Researcher: The target is a restriction endonuclease from Bacillota, possibly just one domain: MQEEADAEFNHNDFIQQAKSMVEDAIGHLDPWEMQDLVAGILRAMGYQVRVSPKGPDGGVDILAHKDAFGFEKPVVKVQVKHRKDTSSAPEIQQLLGASPMGGSCIFVATGGFKSTAVKVAQQNDVKLIDLPGLADLLTDWYESLPNETKALIPMKKVYVPFK

The starting antibody Fv, with heavy (HC) and light (LC) chains each numbered sequentially, is: VH: EVQLVESGGGLVQPGGSLRLSCATSGYTLKHPHIHWVRQAPGKGLEWVASIDRVLEIKNYNQRFKGRFTISLDKSKRTAYLQMNSLRAEDTAVYYCASEEDRLLLYWGQGTLVTVSS VL: DIQMTQSPSSLSASVGDRVTITCRASQSLSYDSKNYLHWYQQKPGKAPKVLISYGSNLQSGVPSRFSGSGSGTDFTLTISSLQPEDFATYYCQHSLYLPYTFGQGTKVEIK

Backbone model:
């Protein structure tokens, strides 16, 4: 590793700063931009995605499908909560019960989740994504994002030398 | 490079159970989906199930009516296919494959399952 | 589910022959200007190997004598000059939606 006390540049500090900057950039999005970001990431992963025209709180914000048409089962129901407060067990259960019935569920909450919500999600196979997890997904999938999704949070990779 | 290695095949009696493993290495984020595909002796290819290794979303061929379950152990980079209530027609070579952009691009060598009394 | 039918089921050919294999889907595989149809080669005791993706895209490392054409429901795999290593079984497969399905296969044998 590099020298400790006198290093002006620490690779771990740079990595943490970069991740913090990505999280901050995500935090500045409005709720509709947040839905578009999540939808773009899902598209990069190979899902066909439809975002609700009524905005964030129609019960299900995003429908994702493995089929190219976006009309066939199986369906992935996605809820996005872009706020500081933690998400609760009743909110997870609302997603599970939302139309269409059945399918898989993903809950994205930038404020994170209460421990009771985590338990409900584990019991019902709901994928939970918090702000650090979303930032990791964004950076991991960035090069495969649609251009309009990249435009929400413009980023570039840089090479950083190691000693 | 992505590599997949299946294991856990063997001889089992009708009504029995078997768990197949698909150990993965060289995985990149471009390959979020792992699939199981089978091929009965002298027959064609049949898709069985898939799992998203990032989101853990699972999909199944309905022909198997819940007899098969796909799962993932991220710490071991291994996908599993649990097969229950096995029948003679389940005799096949079982492949795991990694998907890139809806294309089953990387395949393991397969593991043989024989269901016979 | 989409049914995939290949023709012929088998054929015999000599080294140097031009070979064509057709694949018909029970519904269109075209969406958003892409054809969700792929071609695989499988040799005995081996896993399938991708030759052609999205109807016509030659995969890296696949010889240029292989080509794919067609759209919608009808697709063709062509081998312009058959080589000894091309004696294998060929499959078409769609990835438009789940379940993914394969054609029954076309076995190419030595005449």
């Amino acid at each position: 590793m590099q020298e400790e006390a006198d290093a002006e540049f620490n690779h771990n500090d740079f990595i943490q700063q970069a991740k913090s900057m990505v999280e901050d950039a995500i935090g500045h999005l409005d709720p509709w931009e947040m839905q578009d970001l999540v939808a773009g990431i899902l598209r990069a992963m190979g899902y066909q995605v439809r975002v609700s025209p009524k905005g964030p709180d129609g019960g299900v914000d995003i429908l994702a499908h493995k089929d190219a048409f976006g009309f066939e089962k199986p369906v992935v129901k996605v809820q996005v909560k872009h706020r500081k407060d933690t998400s609760s067990a009743p909110e997870i259960q609302q997603l599970l019960g939302a139309s269409p019935m059945g399918g898989s569920c993903i809950f994205v909450a930038t404020g994170g989740f209460k421990s009771t919500a985590v338990k409900v999600a584990q019991q019902n196979d709901v994928k939970l994504i918090d702000l650090p997890g979303l930032a990791d997904l964004l950076t991991d999938w960035y090069e495969s994002l649609p251009n309009e999704t990249k435009a929400l949070i413009p980023m570039k990779k840089v090479y950083v030398p190691f000693k | 490079e992505v590599q997949l290695v299946e294991s856990g095949g063997g001889l089992v009696q009708p009504g029995g159970s078997l768990r197949l493993s698909c150990a993965t290495s060289g995985y990149t984020l471009k390959h979020p989906h792992i699939h199981w595909v089978r091929q009965a002796p002298g027959k064609g290819l049949e898709w069985v199930a898939s799992i998203d290794r990032v989101l853990e979303i699972k999909n199944y061929n309905q022909r198997f009516k819940g007899r098969f379950t796909i799962s993932l152990d991220k710490s071991k980079r291994t996908a599993y296919l649990q097969m229950n209530s096995l029948r003679a027609e389940d005799t096949a070579v079982y492949y795991c494959a990694s998907e890139e952009d809806r294309l089953l691009l990387y395949w393991g060598q397969g593991t043989l399952v024989t269901v016979s009394s | 589910d989409i049914q995939m039918t290949q023709s012929p089921s088998s054929l015999s050919a000599s080294v140097g022959d031009r070979v064509t294999i057709t694949c018909r889907a029970s519904q269109s595989l075209s969406y958003d200007s892409k054809n969700y149809l792929h071609w695989y080669q499988q040799k005995p005791g081996k896993a399938p190997k991708v030759l052609i993706s999205y109807g016509s895209n030659l995969q890296s490392g696949v010889p240029s004598r292989f080509s794919g054409s067609g759209s919608g429901t009808d697709f063709t795999l062509t081998i312009s000059s058959l080589q000894p290593e091309d004696f294998a079984t060929y499959y078409c497969q769609h990835s438009l939606y789940l379940p993914y399905t394969f054609g029954q296969g076309t076995k190419v044998e030595i005449k």

How does it sit?

Modeller: The structures and binding effects are all computed, not measured, and may be mistaken. HC CDR-H1 lies against target Asp140 and Trp141, and CDR-H2 covers target Met45, Tyr47, Val76 and Ile106. CDR-H3 and the LC loops meet the target loop running from Lys66 to Pro74.

Researcher: The first round is LC L98F, in CDR-L3, where leucine rests against target Lys66. Which way does affinity move?

Modeller: Sharply downward, in the prediction. No reliable binding pose emerges, perhaps because the ring is too bulky here.

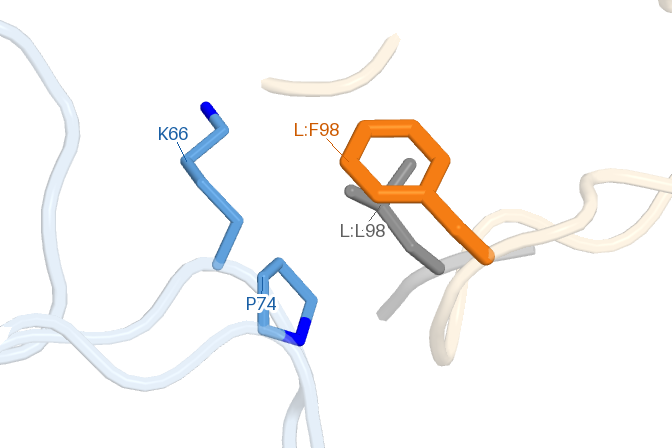
LC L98F beside target Lys66 and Pro74, with the old side chain gray, the new orange and target residues blue. Throughout, dashed lines are the polar contacts of just the one model drawn; the text goes by what most predictions agree on, which may be fewer bonds.

Researcher: HC L55S + I57L changes CDR-H2. Leu55 touches target Met45, Tyr47 and Ile106, and Ile57 touches target Val76, Ser104 and Ile106. Help, hindrance or neither?

Modeller: A large predicted hindrance, with no dependable pose. Serine gives up hydrophobic surface and leucine changes the branching; either could be responsible.

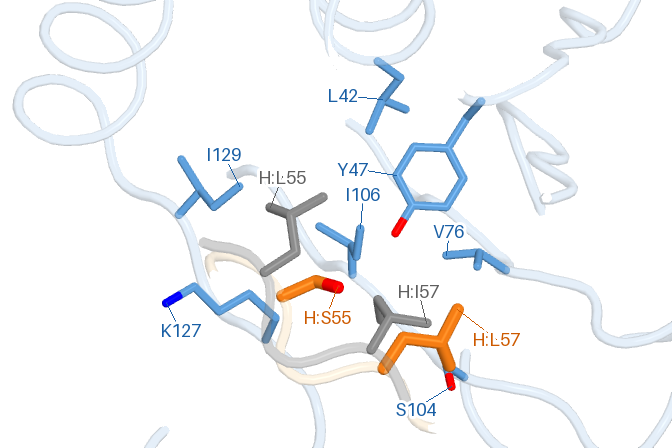
HC L55S + I57L, overlaid on the template's pose, near target Tyr47, Val76 and Ile106.

Researcher: What's the verdict on LC Y31I, in CDR-L1? The tyrosine lies against target Ala68 and Phe69.

Modeller: Favorable: stronger predicted binding, so this becomes the template, the design we build on. Isoleucine keeps both contacts, while target Ala68 exchanges side-chain packing with LC Leu96 for HC Arg102. A smaller residue may let the loop settle differently.

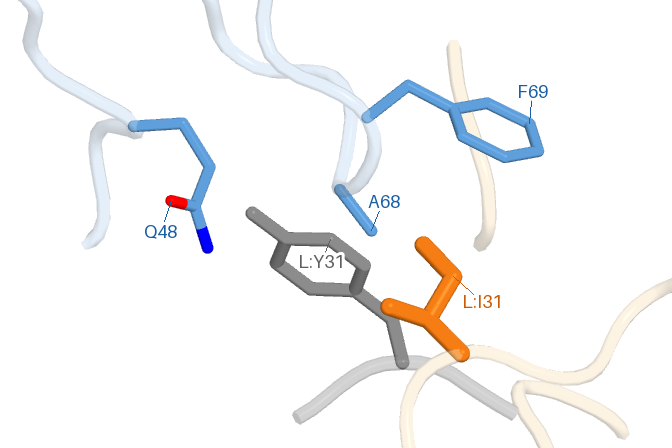
LC Y31I with target Ala68 and Phe69.

Researcher: Is binding preserved with HC I57L + LC Y100F? Ile57 sits on target Val76, Ser104 and Ile106, and Tyr100 grazes target Lys66.

Modeller: No, predicted binding drops steeply and the pose is uncertain. I57L recurs from round two, making it a suspect, but the lost tyrosine hydroxyl could also matter.

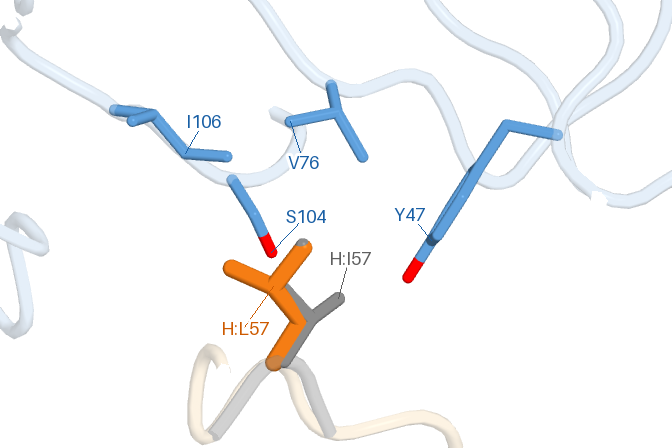
HC I57L with target Val76, Ser104 and Ile106.

Researcher: Would HC V54I + LC Y97K outcompete the template? Val54 touches target Met45, and Tyr97 touches target Asp67 and Glu72.

Modeller: Yes, by a wide predicted margin, and both mutations carry forward. Ile54 also reaches target Trp141, Lys97 adds a salt bridge to target Glu72, and LC Tyr100 gains a hydrogen bond to target Lys66. Better packing and charge pairing are both plausible causes.

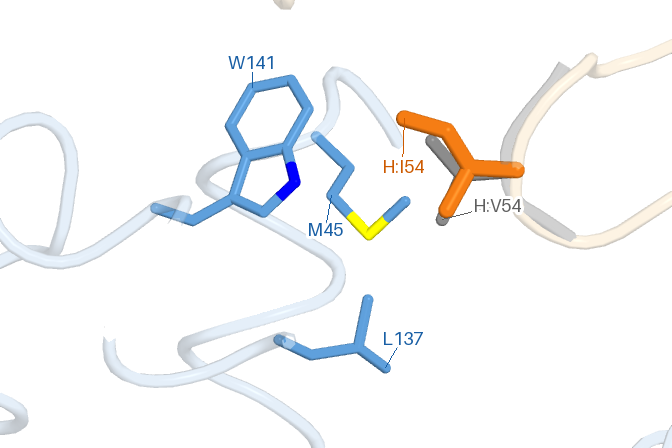
HC V54I with target Met45, Leu137 and Trp141.

Researcher: LC Leu96 touches target Phe69 and forms a backbone hydrogen bond with target Ala68. Does L96A hold the target more firmly?

Modeller: No, less firmly, as modelled. Both contacts survive, though alanine presumably offers the ring less surface.

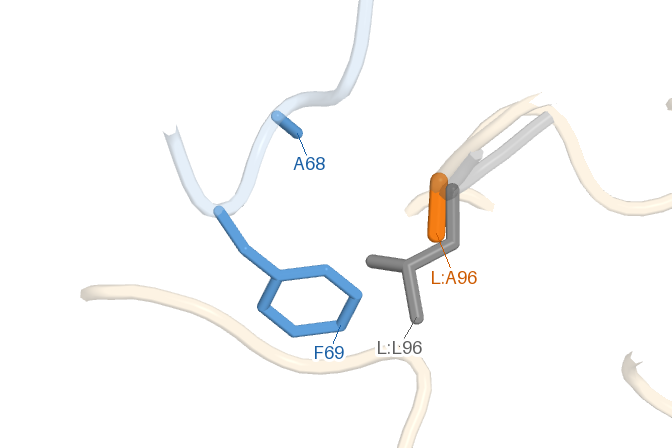
LC L96A with target Ala68 and Phe69.

Researcher: HC His33, in CDR-H1, leans on target Lys66. Where does H33K take affinity?

Modeller: Far downward, by prediction. The new lysine hydrogen-bonds to target Tyr47 but puts positive charge beside target Lys66, which loses its bond to LC Tyr100. Repulsion is the likely cause.

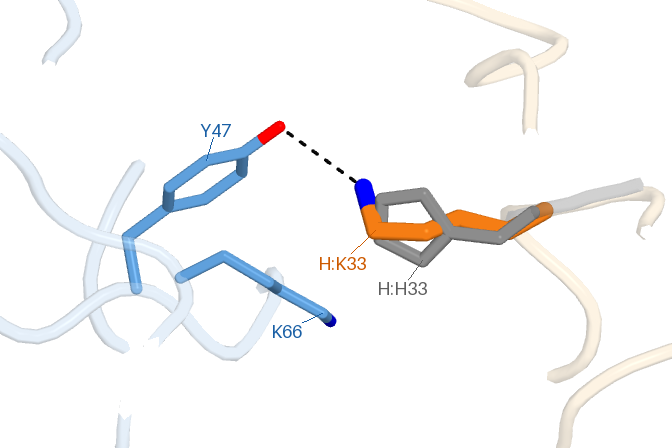
HC H33K with target Tyr47 and Lys66.

Researcher: LC Tyr36, in CDR-L1, rests on target Ala68. Does Y36D help or hinder?

Modeller: It is predicted to hinder. Aspartate hardly reaches that alanine, and a short, charged side chain probably covers a methyl group poorly.

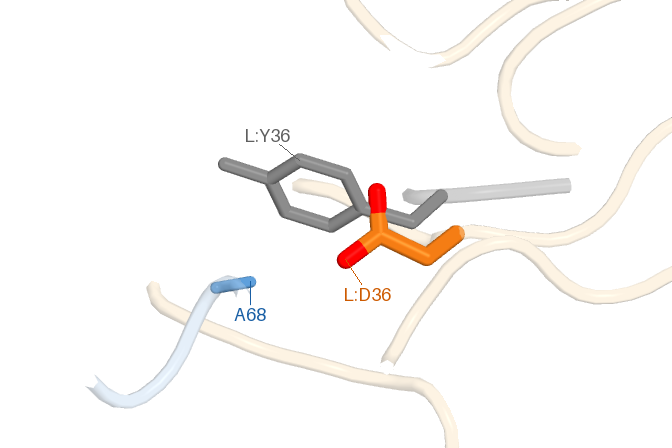
LC Y36D with target Ala68.

Researcher: And the verdict on HC I54V + E99A? Ile54 contacts target Met45 and Trp141, while Glu99, in CDR-H3, forms a salt bridge with target Lys66.

Modeller: Unfavorable: much weaker predicted binding. Val54 keeps only target Met45, Ala99 makes no lasting contact, and LC Tyr100 loses its hydrogen bond, although HC His33 gains one to target Lys66. I suspect the missing salt bridge, but the pairing prevents certainty.

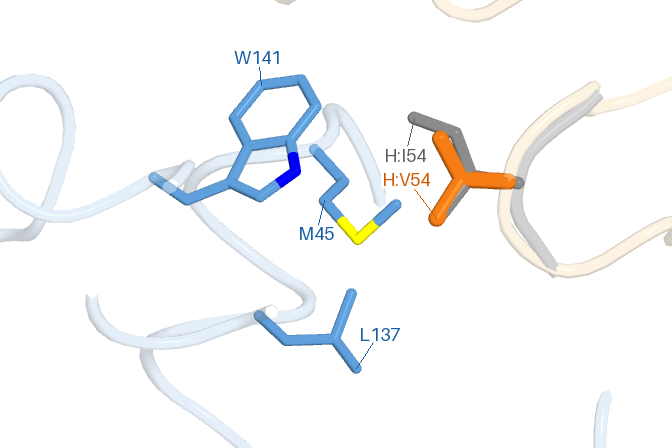
HC I54V with target Met45, Leu137 and Trp141.

Researcher: Is binding preserved with HC E99D alone, at that same bridge to target Lys66?

Modeller: No, it is predicted to fall greatly, with no trustworthy pose. Aspartate keeps the charge but is one carbon shorter, so reach seems to matter.

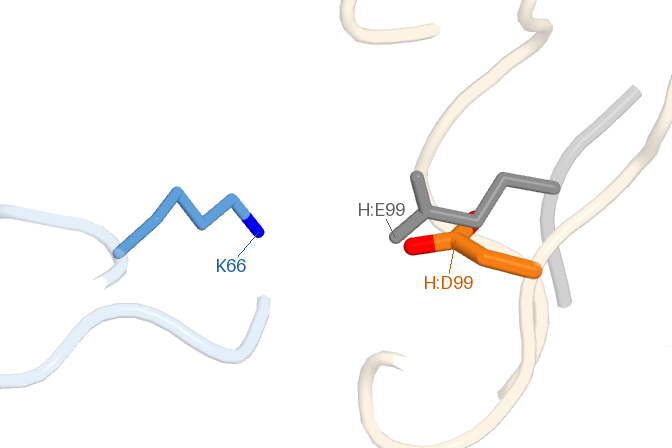
HC E99D with target Lys66.

Researcher: Would HC L29S + LC L96R beat the template? Leu29 lies on target Asp140 and Trp141, and Leu96 meets target Ala68 and Phe69.

Modeller: No, it is expected to lose heavily. Both new residues only skim the target, the backbone bond to target Ala68 disappears, and HC Ile54 leaves target Trp141. Both aromatic sites lose a leucine partner, so either mutation could be costly.

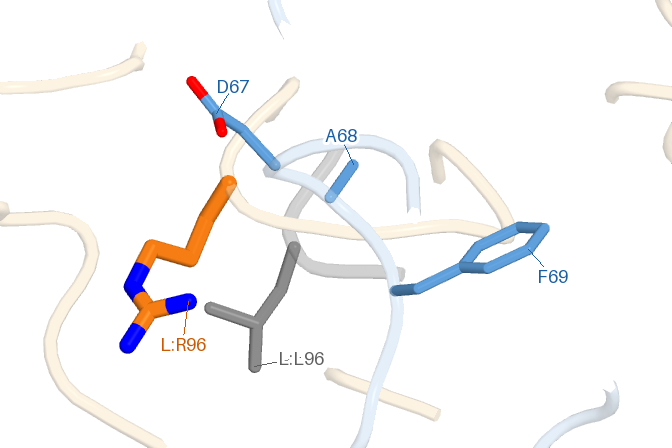
LC L96R with target Asp67, Ala68 and Phe69.

Researcher: HC Asp52, in CDR-H2, hydrogen-bonds to target Tyr47. Does D52N give a firmer hold?

Modeller: Yes, firmer in the prediction, and it joins the template. The bond remains, while HC Leu55 loses contact with that tyrosine. The contacts don't explain the gain, though a neutral amide may be easier to bury than a charge.

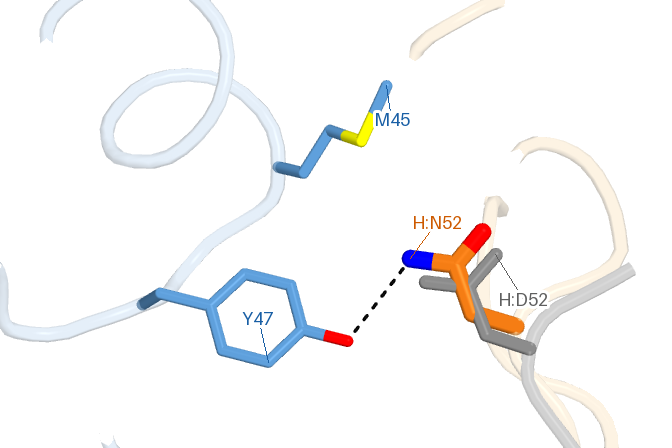
HC D52N with target Met45 and Tyr47.

Researcher: Which way does affinity go with HC I57V + LC I31Y? Ile57 touches target Val76, Ser104 and Ile106, and Ile31 touches target Ala68 and Phe69.

Modeller: Predicted affinity stays put, and so does the template. Valine loses target Ile106, and tyrosine keeps both contacts. Isoleucine's earlier advantage at LC 31 may depend on context or be offset here.

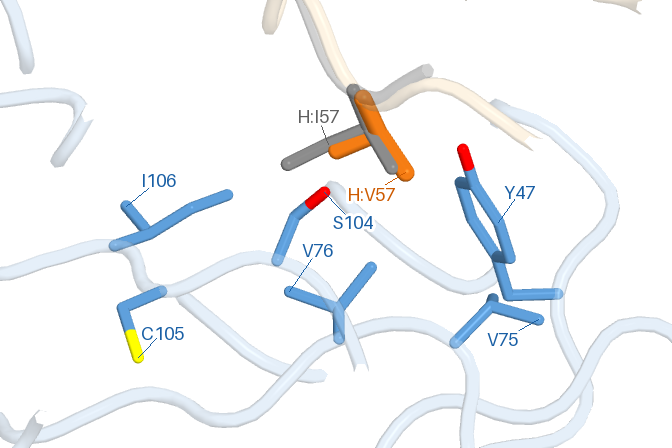
HC I57V with target Val76, Ser104 and Ile106.

Researcher: HC His33 now touches target Tyr47 and Lys66 and bonds to target Met45's backbone; LC Leu96 still meets target Ala68 and Phe69. Is HC H33F + LC L96A a help or a hindrance?

Modeller: Neither, as computed. Phenylalanine loses the bond but keeps the packing, and alanine keeps its contacts. Since L96A alone hurt earlier, the ring may compensate, or this template may be more forgiving.

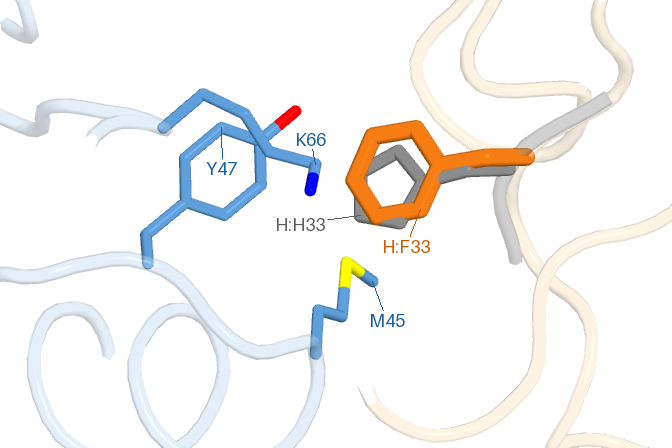
HC H33F with target Met45, Tyr47 and Lys66.

Researcher: What's the verdict on HC I54V + K58L? Ile54 now touches just target Met45, and Lys58 forms a salt bridge with target Asp125.

Modeller: Indifferent: no real predicted change. Valine keeps its contact, the bridge goes, and HC Ile57 loses target Ile106. That bridge seems dispensable, and valine's tolerance here points further toward E99A in round nine.

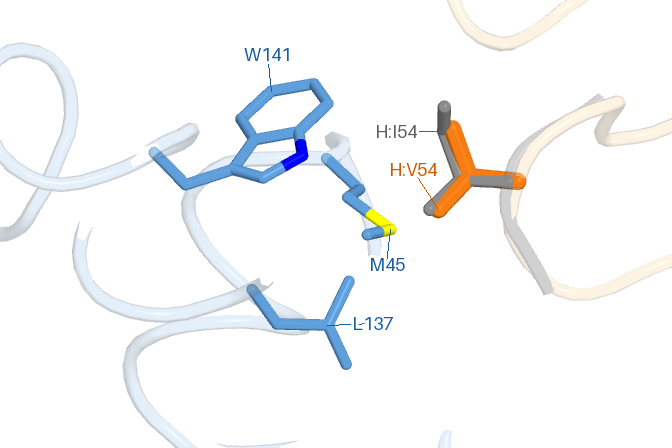
HC I54V with target Met45, Leu137 and Trp141.

Researcher: Does binding survive HC I57V + LC L96I? Ile57 covers target Val76, Ser104 and Ile106, and Leu96 meets target Ala68 and Phe69.

Modeller: Yes, it is essentially preserved in the model. Contacts with target Ile106 and Phe69 go, as does LC Tyr100's hydrogen bond, but the backbone bond to target Ala68 holds. Valine branches near the backbone like isoleucine, perhaps explaining why it appears better tolerated than leucine.

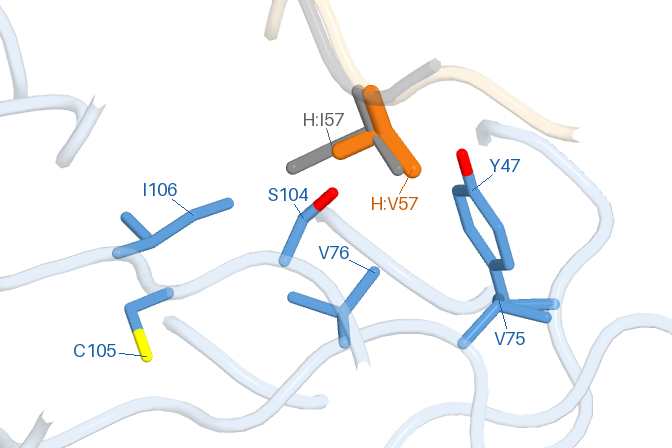
HC I57V with target Val76, Ser104 and Ile106.

Researcher: Would LC L98R outcompete the template? That leucine still rests against target Lys66.

Modeller: No, it is predicted to lose badly, without a credible pose. Arginine, like phenylalanine, may be too large, and it brings positive charge near that lysine.

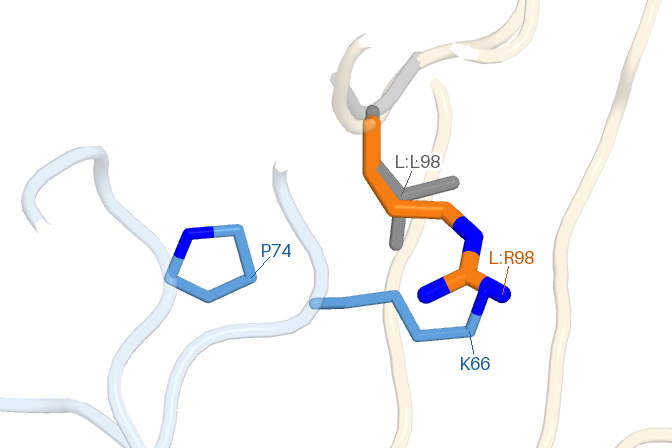
LC L98R, overlaid on the template's pose, near target Lys66 and Pro74.

Researcher: Which design comes out best overall?

Modeller: The round twelve template, carrying HC D52N + V54I and LC Y31I + Y97K. It has a confidently modelled interface and is predicted to bind far better than the start: VH: EVQLVESGGGLVQPGGSLRLSCATSGYTLKHPHIHWVRQAPGKGLEWVASINRILEIKNYNQRFKGRFTISLDKSKRTAYLQMNSLRAEDTAVYYCASEEDRLLLYWGQGTLVTVSS VL: DIQMTQSPSSLSASVGDRVTITCRASQSLSIDSKNYLHWYQQKPGKAPKVLISYGSNLQSGVPSRFSGSGSGTDFTLTISSLQPEDFATYYCQHSLKLPYTFGQGTKVEIK

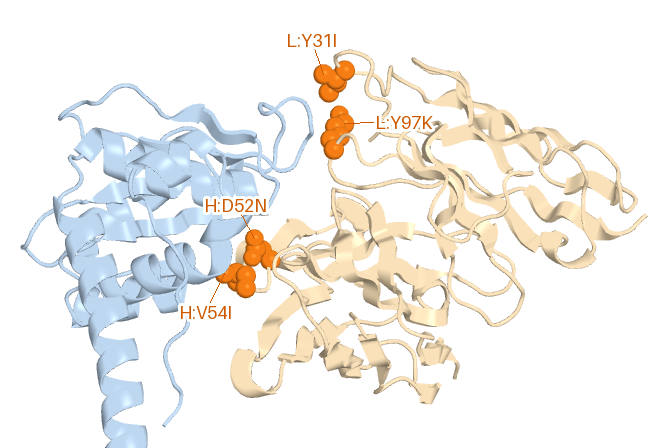
The whole final complex, with the target pale blue, the binder pale orange and side chains that differ from the start as orange spheres.

Researcher: So what does this target want from a binder?

Modeller: The predictions favor a close fit around target Lys66: glutamate at HC 99, leucine at LC 98 and an uncharged ring at HC 33. They disfavor a shorter acid, a bulkier LC 98 or added positive charge there.

They favor neutral asparagine at HC 52 facing target Tyr47, and tyrosine over aspartate at LC 36 against target Ala68, with LC 96's backbone bond intact. With less certainty, because these changed in pairs, they favor lysine at LC 97 beside target Glu72, leucines over serines at HC 29 and 55, and isoleucine or valine at HC 54 and 57, avoiding leucine at 57.